Antibody design against a VRR-NUC domain protein

The target is a VRR-NUC domain-containing protein from Sphingomonadaceae, or possibly one domain of it.

Target sequence: MSEIAIQTRFRARVKMLCPAVSVVAIPNAGKRTRGAAAQVKREGLSAGFPDVMCLWSHGNDPANVEPRIAFIEFKATKGRMSENQSEWFERLARNGFDVSVQRDANEAIAWLRALGAPFLMMEAA

The binder is an antibody Fv with this starting sequence: VH: EVQLQQSGAELVKPGSSVKISCKTSGDDFTDLPMNWVKQSHGKSLEWIGNIWPHSGWTRYNQKFKGKATLTVDKSSSTAYIQLNSLTSEDSAVYYCARARLPSSSFSVFGAEYWGQGTTLTVSS VL: DIVMTQSPASLSASVGDTVTITCRASEFVYQLLTWYQQKQGGSPQLLVYAASVLADAVPSRFSGSGSGTQFSLKINRLQPEDFGTYYCQHSKNRHAAFGGGTKLEIK

In silico complex, binder last:
Amino acid sequence: MSEIAIQTRFRARVKMLCPAVSVVAIPNAGKRTRGAAAQVKREGLSAGFPDVMCLWSHGNDPANVEPRIAFIEFKATKGRMSENQSEWFERLARNGFDVSVQRDANEAIAWLRALGAPFLMMEAA
Amino acid sequence: EVQLQQSGAELVKPGSSVKISCKTSGDDFTDLPMNWVKQSHGKSLEWIGNIWPHSGWTRYNQKFKGKATLTVDKSSSTAYIQLNSLTSEDSAVYYCARARLPSSSFSVFGAEYWGQGTTLTVSS
Amino acid sequence: DIVMTQSPASLSASVGDTVTITCRASEFVYQLLTWYQQKQGGSPQLLVYAASVLADAVPSRFSGSGSGTQFSLKINRLQPEDFGTYYCQHSKNRHAAFGGGTKLEIK
């Protein structure tokens, strides 16, 4: 399954199963003209940064919610990490961020659930 | 298939140092943190710390700071634990372990791959 | 540090029985909870991660449940190959700690 197919399935399943999680794409890839490429580089596009960030809040008390953020790099089944991807992965993890490389949408969902994302109770285990 | 092969058993004297190796074969060494775990005879498992092979960055259980030093050699796909100032309390089986999922060890730690263990005996 | 407390410390059961092992964390760990099985003479083997997800090739008679501070591993229809020692482990806050273990012995 291609990287984009895995990410698309993940996004659709999160929308269904855990709508309280915001899934935000970080567009580090794509074919660009020379002018557009220069523009996004000036805007701070960083090679190897994760594809997606997921945002939610943990806690039942509105005055004491804990903001949560997780980063996901999606790879095709046999895809390898680039040098830049490995550097960003370790940098994020070293600084205390939750970060994962995922090759399957359901495993990515299980990871968010383990982190405390507020999944709806309508899905059986 | 991923395999973790550890160096052989060690019999050493108190006050000495030892270095145990863990060689990875069958998959990407640099994608995943390597964890080290101590199991004293008849006792539970203790997490010592982990190391990320790409940068060599380490995190230690506070109990093992000063006792253990974790390193990697990327060219040989080998992780190491060095144990210093050995006492009889350091006698144990030492394991290397890592997850199947390329995820940060901080959030989800399911060690699917384990070395065979290295028995360390510290005896006068 | 987060302390993991397993109970019981040991358990005797017959083939065909259903058993439940519990694990309590001293602080909230979400579902960052893993179960291992260790047979005598072997390395630990992953059974369950993320509190409830079975690892590959683990029989469906094993199940994990729980969230927050209280967790359970259930084994239905015990088989002779199931006895050994079971450990829980949390992975919150860039650390890991194991429970004291539960030794499962066959009657």

The site spans helical stretches at E83–R94 and E107–L115, the loops and strand around them, and strand residues H58, E66 and R68. Numbering is sequential along each chain; binder residues are marked heavy or light, and unmarked residues are the target's. All structures and outcomes here are computed, not measured, so real binding may differ. Each variant is compared with the baseline, the best design so far.

1. What happens with heavy D31A, R59K and S104N? Heavy D31 rests on M81, heavy R59 grazes R94, and heavy S104 makes a backbone hydrogen bond with V99. The combination is predicted to be harmless but no better, so the baseline stays. The asparagine meets A93 and bonds to the F97 backbone, perhaps offsetting the lost V99 bond and looser M81 contact.

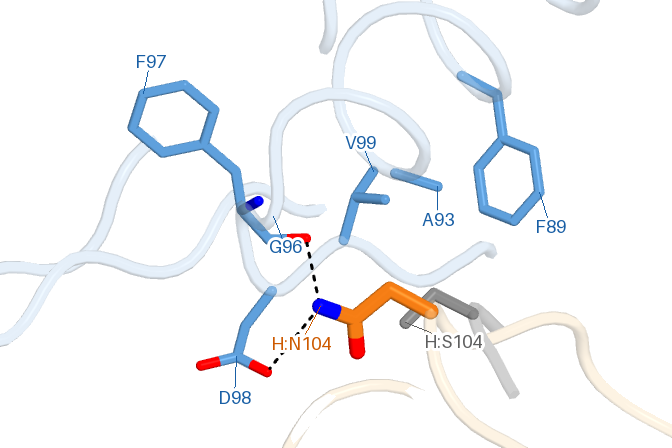
Heavy S104N near A93, F97 and V99, with the old side chain gray, the new one orange and target residues blue. Throughout, dashed lines are the polar contacts of just the one model drawn; some don't hold up in repeat predictions, and the text doesn't count them.

2. Light L32 lies against A114 and L115; how does light L32K fare? It is predicted to be harmful and is dropped. The lysine forms a salt bridge with D98 but leaves the nonpolar patch, and light Y30 loses contact with L115 and G116. The charge pair apparently cannot replace that packing.

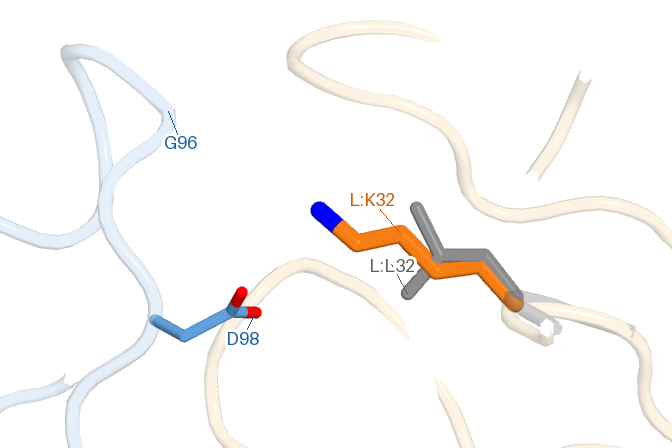
Light L32K near G96 and D98, with the old binder overlaid on the new pose.

3. What does light R94Q do, given that the arginine leans on G96? This substitution is predicted to be helpful and enters the baseline. The glutamine packs against A93 and hydrogen-bonds to the backbone of A93 and F97. Its shorter, neutral amide probably suits the exposed backbone at this helix end.

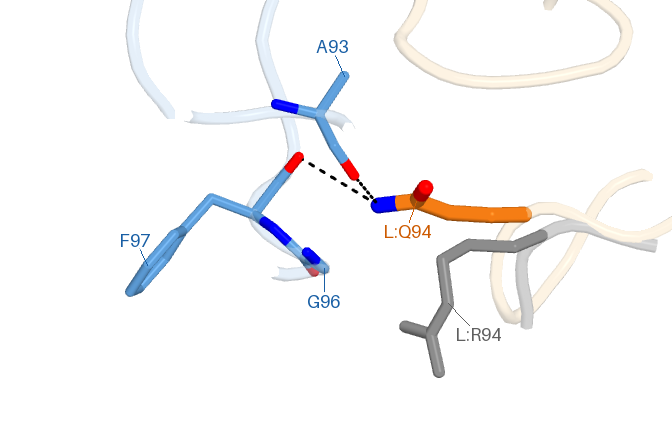
Light R94Q beside A93, G96 and F97.

4. What follows from heavy D31V, heavy L101F and light Y30V? Heavy D31 touches M81, and heavy L101 brushes V101 and R103. Light Y30 packs against H58, R68, L115 and G116 and hydrogen-bonds to E66 and R68. The set is predicted to be harmful and is discarded. Heavy V31 keeps M81 and heavy F101 finds no stable partner. Light V30 hardly reaches the target, and neighboring contacts with A114 and L115 weaken, making it the likeliest cause, though it is not isolated.

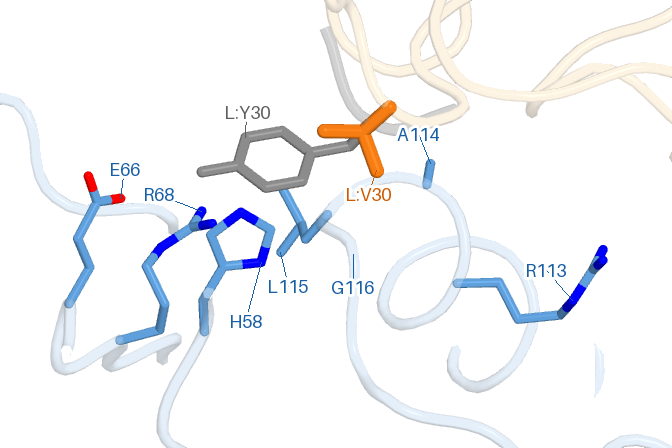
Light Y30V among H58, E66, R68, L115 and G116.

5. How does light Y30M alone compare, replacing that same packed, hydrogen-bonded tyrosine? It is predicted to be harmful, and tyrosine stays. Methionine still reaches H58, L115 and G116 but engages neither E66 nor R68. The position seems to need polar bonding as well as bulk.

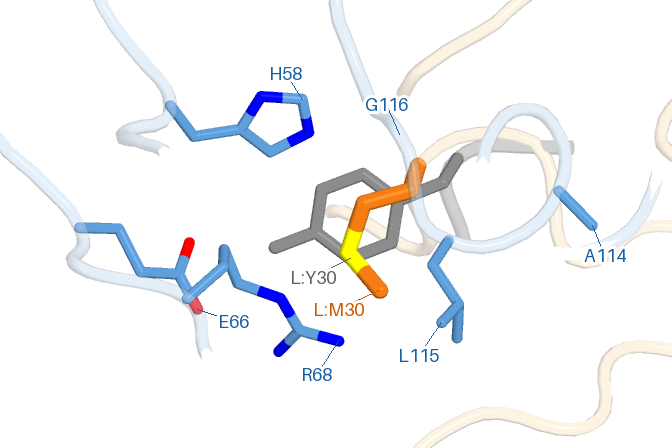
Light Y30M with H58, E66, R68, L115 and G116.

6. Heavy W57 packs against R94; what is the effect of heavy W57N? The swap is predicted to be harmful and is not kept. Asparagine only skims R94, presumably lacking the broad aromatic face that an arginine can lie along.

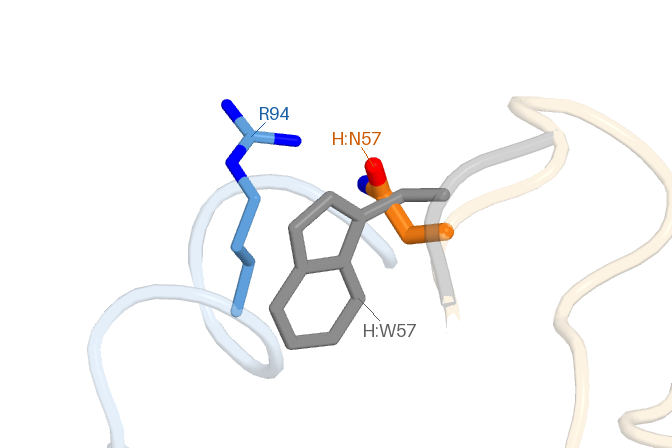
Heavy W57N next to R94.

7. What comes of heavy D31E, W52F and L101W with light Q31R? Heavy D31 contacts M81, heavy W52 covers E90 and A93, heavy L101 grazes V101 and R103, and light Q31 packs and backbone-bonds with A114. Together they are predicted to be helpful, and all carry forward. The longer heavy E31 bonds to the M81 backbone and forms a salt bridge with R103, against which heavy W101 now packs. Heavy F52 adds F89, while light R31 keeps A114 and meets R113 despite their like charges. Engaging R103 plausibly helps, but no single substitution can be credited.

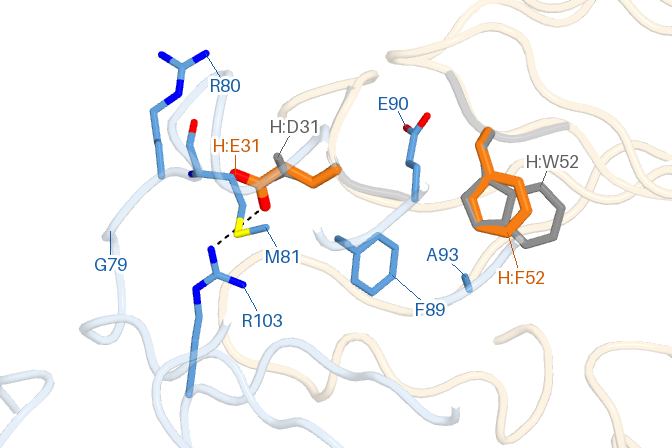
Heavy D31E and W52F with M81, F89, E90, A93 and R103.

8. How does heavy S103N fare alongside light F28L, Y30E and R31Y? Heavy S103 brushes E107, light F28 rests on H58, light Y30 holds its patch around E66 and L115, and light R31 contacts R113 and A114. This variant is predicted to be very harmful and is rejected. Light E30 pairs with R68 but sits near the like-charged E66. Light L28 loses H58, light Y31 loses the A114 bond, and heavy N103 makes only glancing contacts. The combined damage to light CDR1 probably explains the drop.

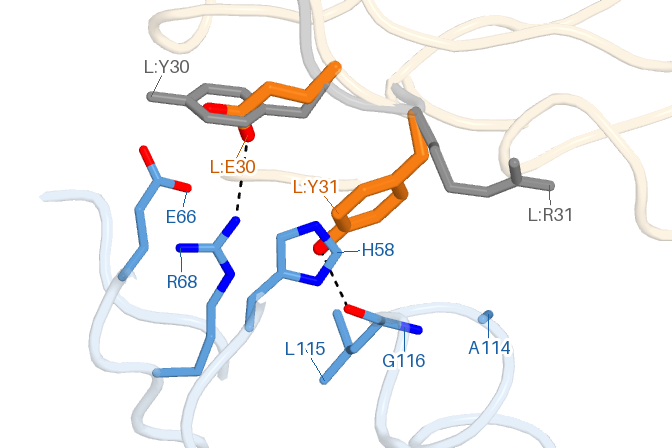
Light Y30E and R31Y near H58, E66, R68 and A114, with the old binder overlaid on the new pose.

9. What about heavy F106Y with light S52D and V53I? Of the old residues, only light S52 touches the target, faintly, at R113. The trio is predicted to be helpful and becomes the baseline. Light D52 forms a salt bridge with R113, light I53 grazes A110, and heavy Y106 has no lasting contact. The new charge pair is the likeliest contributor, even though heavy D28 loses its bridge to R80.

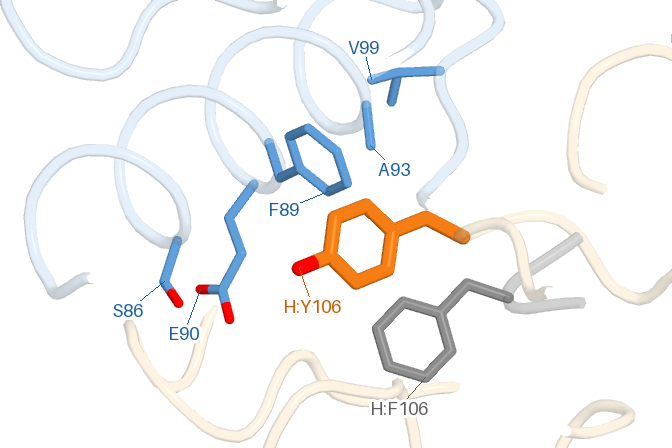
Heavy F106Y with F89, E90, A93 and V99, the old binder overlaid on the new pose.

10. What results from heavy H54K and S103D plus light Y49N and D52W? Heavy H54 lies along E83, S86, E87 and E90, heavy S103 brushes V101, Q102 and E107, light Y49 hydrogen-bonds to E107, and light D52 pairs with R113. The group is predicted to be harmful and is set aside. Heavy K54 bonds to M81 and S86 but gives up the helix packing, heavy D103 brings negative charge near E107, and both light-chain interactions vanish. Any of these could contribute.

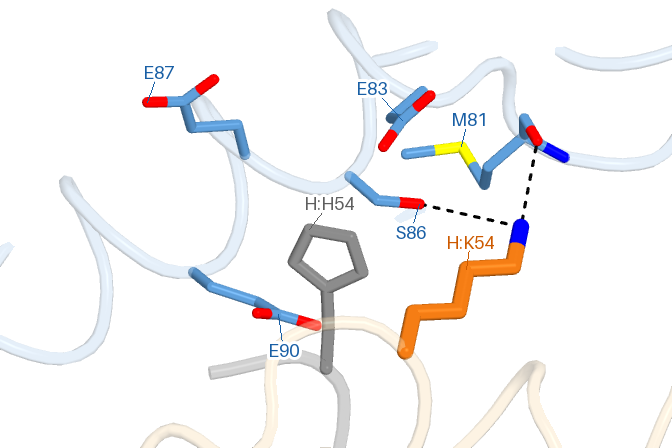
Heavy H54K with M81, E83, S86, E87 and E90.

11. Heavy R100 has no stable target contact in the baseline; what does heavy R100P change? It is predicted to be harmless, without displacing the baseline. Proline makes no contact either, and the loop appears to tolerate its rigidity.

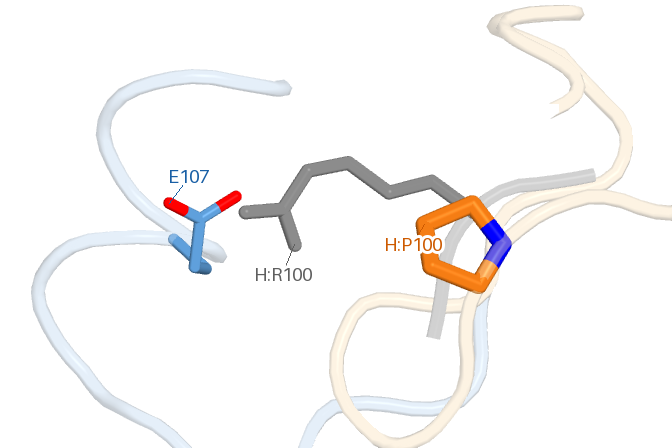
Heavy R100P near E107.

12. How do heavy P33L, heavy P102W and light L33V perform? Only heavy P102 engages the target, through a backbone hydrogen bond to R103. They are predicted to be harmless, and the baseline holds. The tryptophan merely grazes V101 and R103, and heavy H54 loses E90. Gains elsewhere, including heavy W57 on E90 and heavy D28 with R80, may compensate.

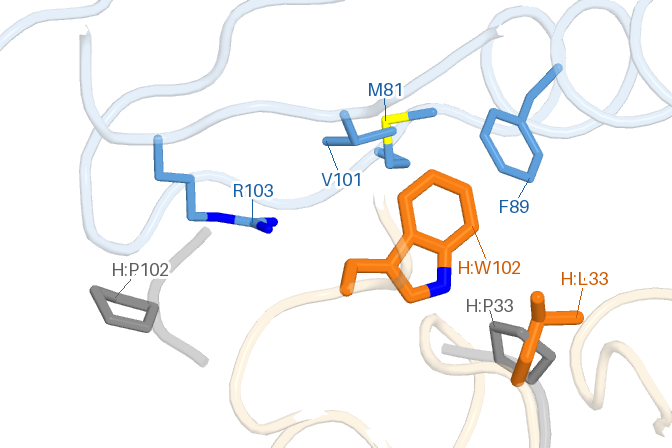
Heavy P102W and P33L with M81, F89, V101 and R103, the old binder overlaid on the new pose.

13. Heavy F52 covers E90 and A93; what happens on reverting it with heavy F52W? The reversion is predicted to be harmless, and phenylalanine is retained. Tryptophan covers both residues and F89, while heavy R59 loses its bonds to the A93 and R94 backbone. Either ring seems adequate, suggesting that variant 7 gained mainly through its other substitutions.

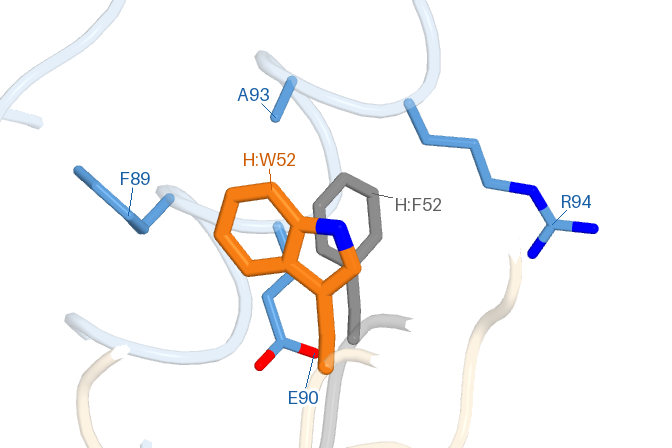
Heavy F52W against F89, E90, A93 and R94.

14. What do heavy F109L, light F28I and light D52L do? The old residues contact W111, H58 and R113, respectively. These substitutions are predicted to be harmful and go no further. Both leucines lose their partners, and the isoleucine scarcely reaches H58. Lost ring packing and the lost salt bridge may share the blame.

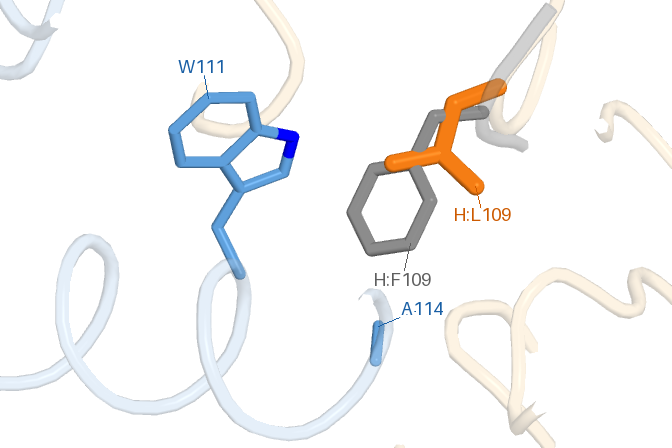
Heavy F109L near W111 and A114.

15. Heavy G110 has no persistent target contact; how does heavy G110S fare? It is predicted to be harmless, leaving the baseline in place. Serine also stays clear of the target, and there seems to be room for it.

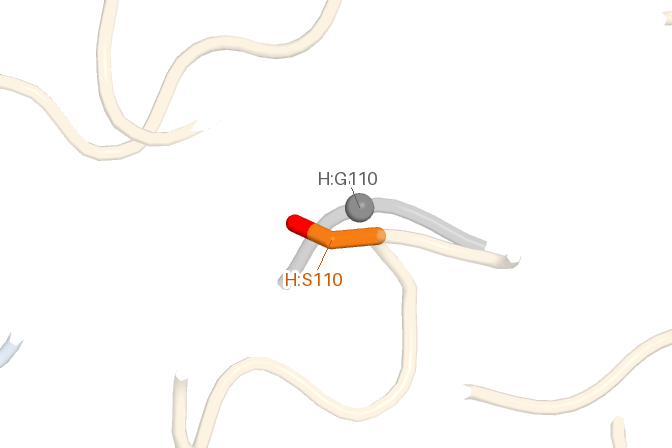
Heavy G110S, with no target residue close enough to draw.

16. What is the effect of light A55G, where the alanine has no regular partner on the target? It is predicted to be harmless but is not adopted. Glycine has no partner either, and small contact shifts at heavy E31 and light Q94 have no evident cause.

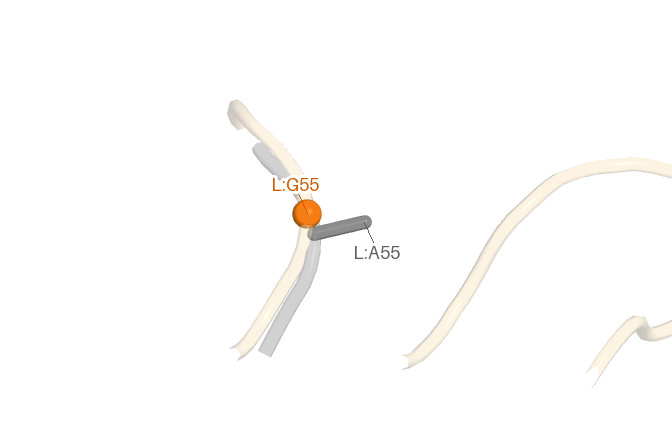
Light A55G, with no target residue near enough to show.

The best design overall is variant 9, predicted to be far better than the start, with a confidently modelled interface. It carries heavy D31E, W52F, L101W and F106Y and light Q31R, S52D, V53I and R94Q.

Final sequence: VH: EVQLQQSGAELVKPGSSVKISCKTSGDDFTELPMNWVKQSHGKSLEWIGNIFPHSGWTRYNQKFKGKATLTVDKSSSTAYIQLNSLTSEDSAVYYCARARWPSSSYSVFGAEYWGQGTTLTVSS VL: DIVMTQSPASLSASVGDTVTITCRASEFVYRLLTWYQQKQGGSPQLLVYAADILADAVPSRFSGSGSGTQFSLKINRLQPEDFGTYYCQHSKNQHAAFGGGTKLEIK

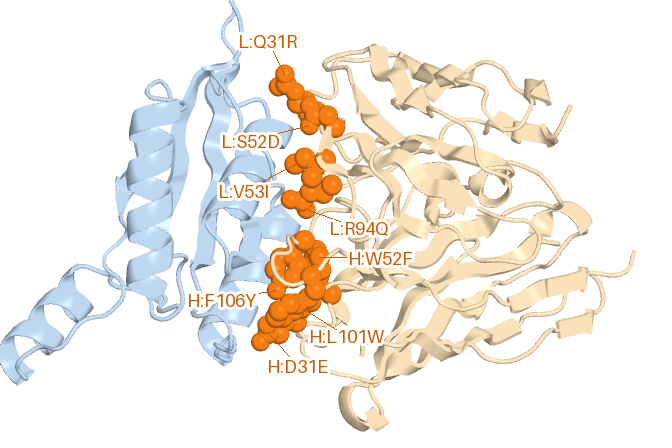
The whole final complex, with the target pale blue, the binder pale orange and side chains that differ from the start as orange spheres.

What does this target want? The predictions most clearly favor a tyrosine at light 30 that both packs near L115 and bonds to E66, a nonpolar side chain at light 32 against A114 and L115, a large aromatic at heavy 57 against R94, and a neutral amide at light 94 for the backbone around F97. Heavy 52 accepts either phenylalanine or tryptophan.

On evidence from combined substitutions, they also favor acids at heavy 31 and light 52, facing R103 and R113, and rings at heavy 54, 101 and 109 and light 28 and 49, meeting the E90 helix, R103, W111, H58 and E107. They argue against shrinking the contacting aromatics, placing acids beside E66 or E107, and trading close packing for a salt bridge.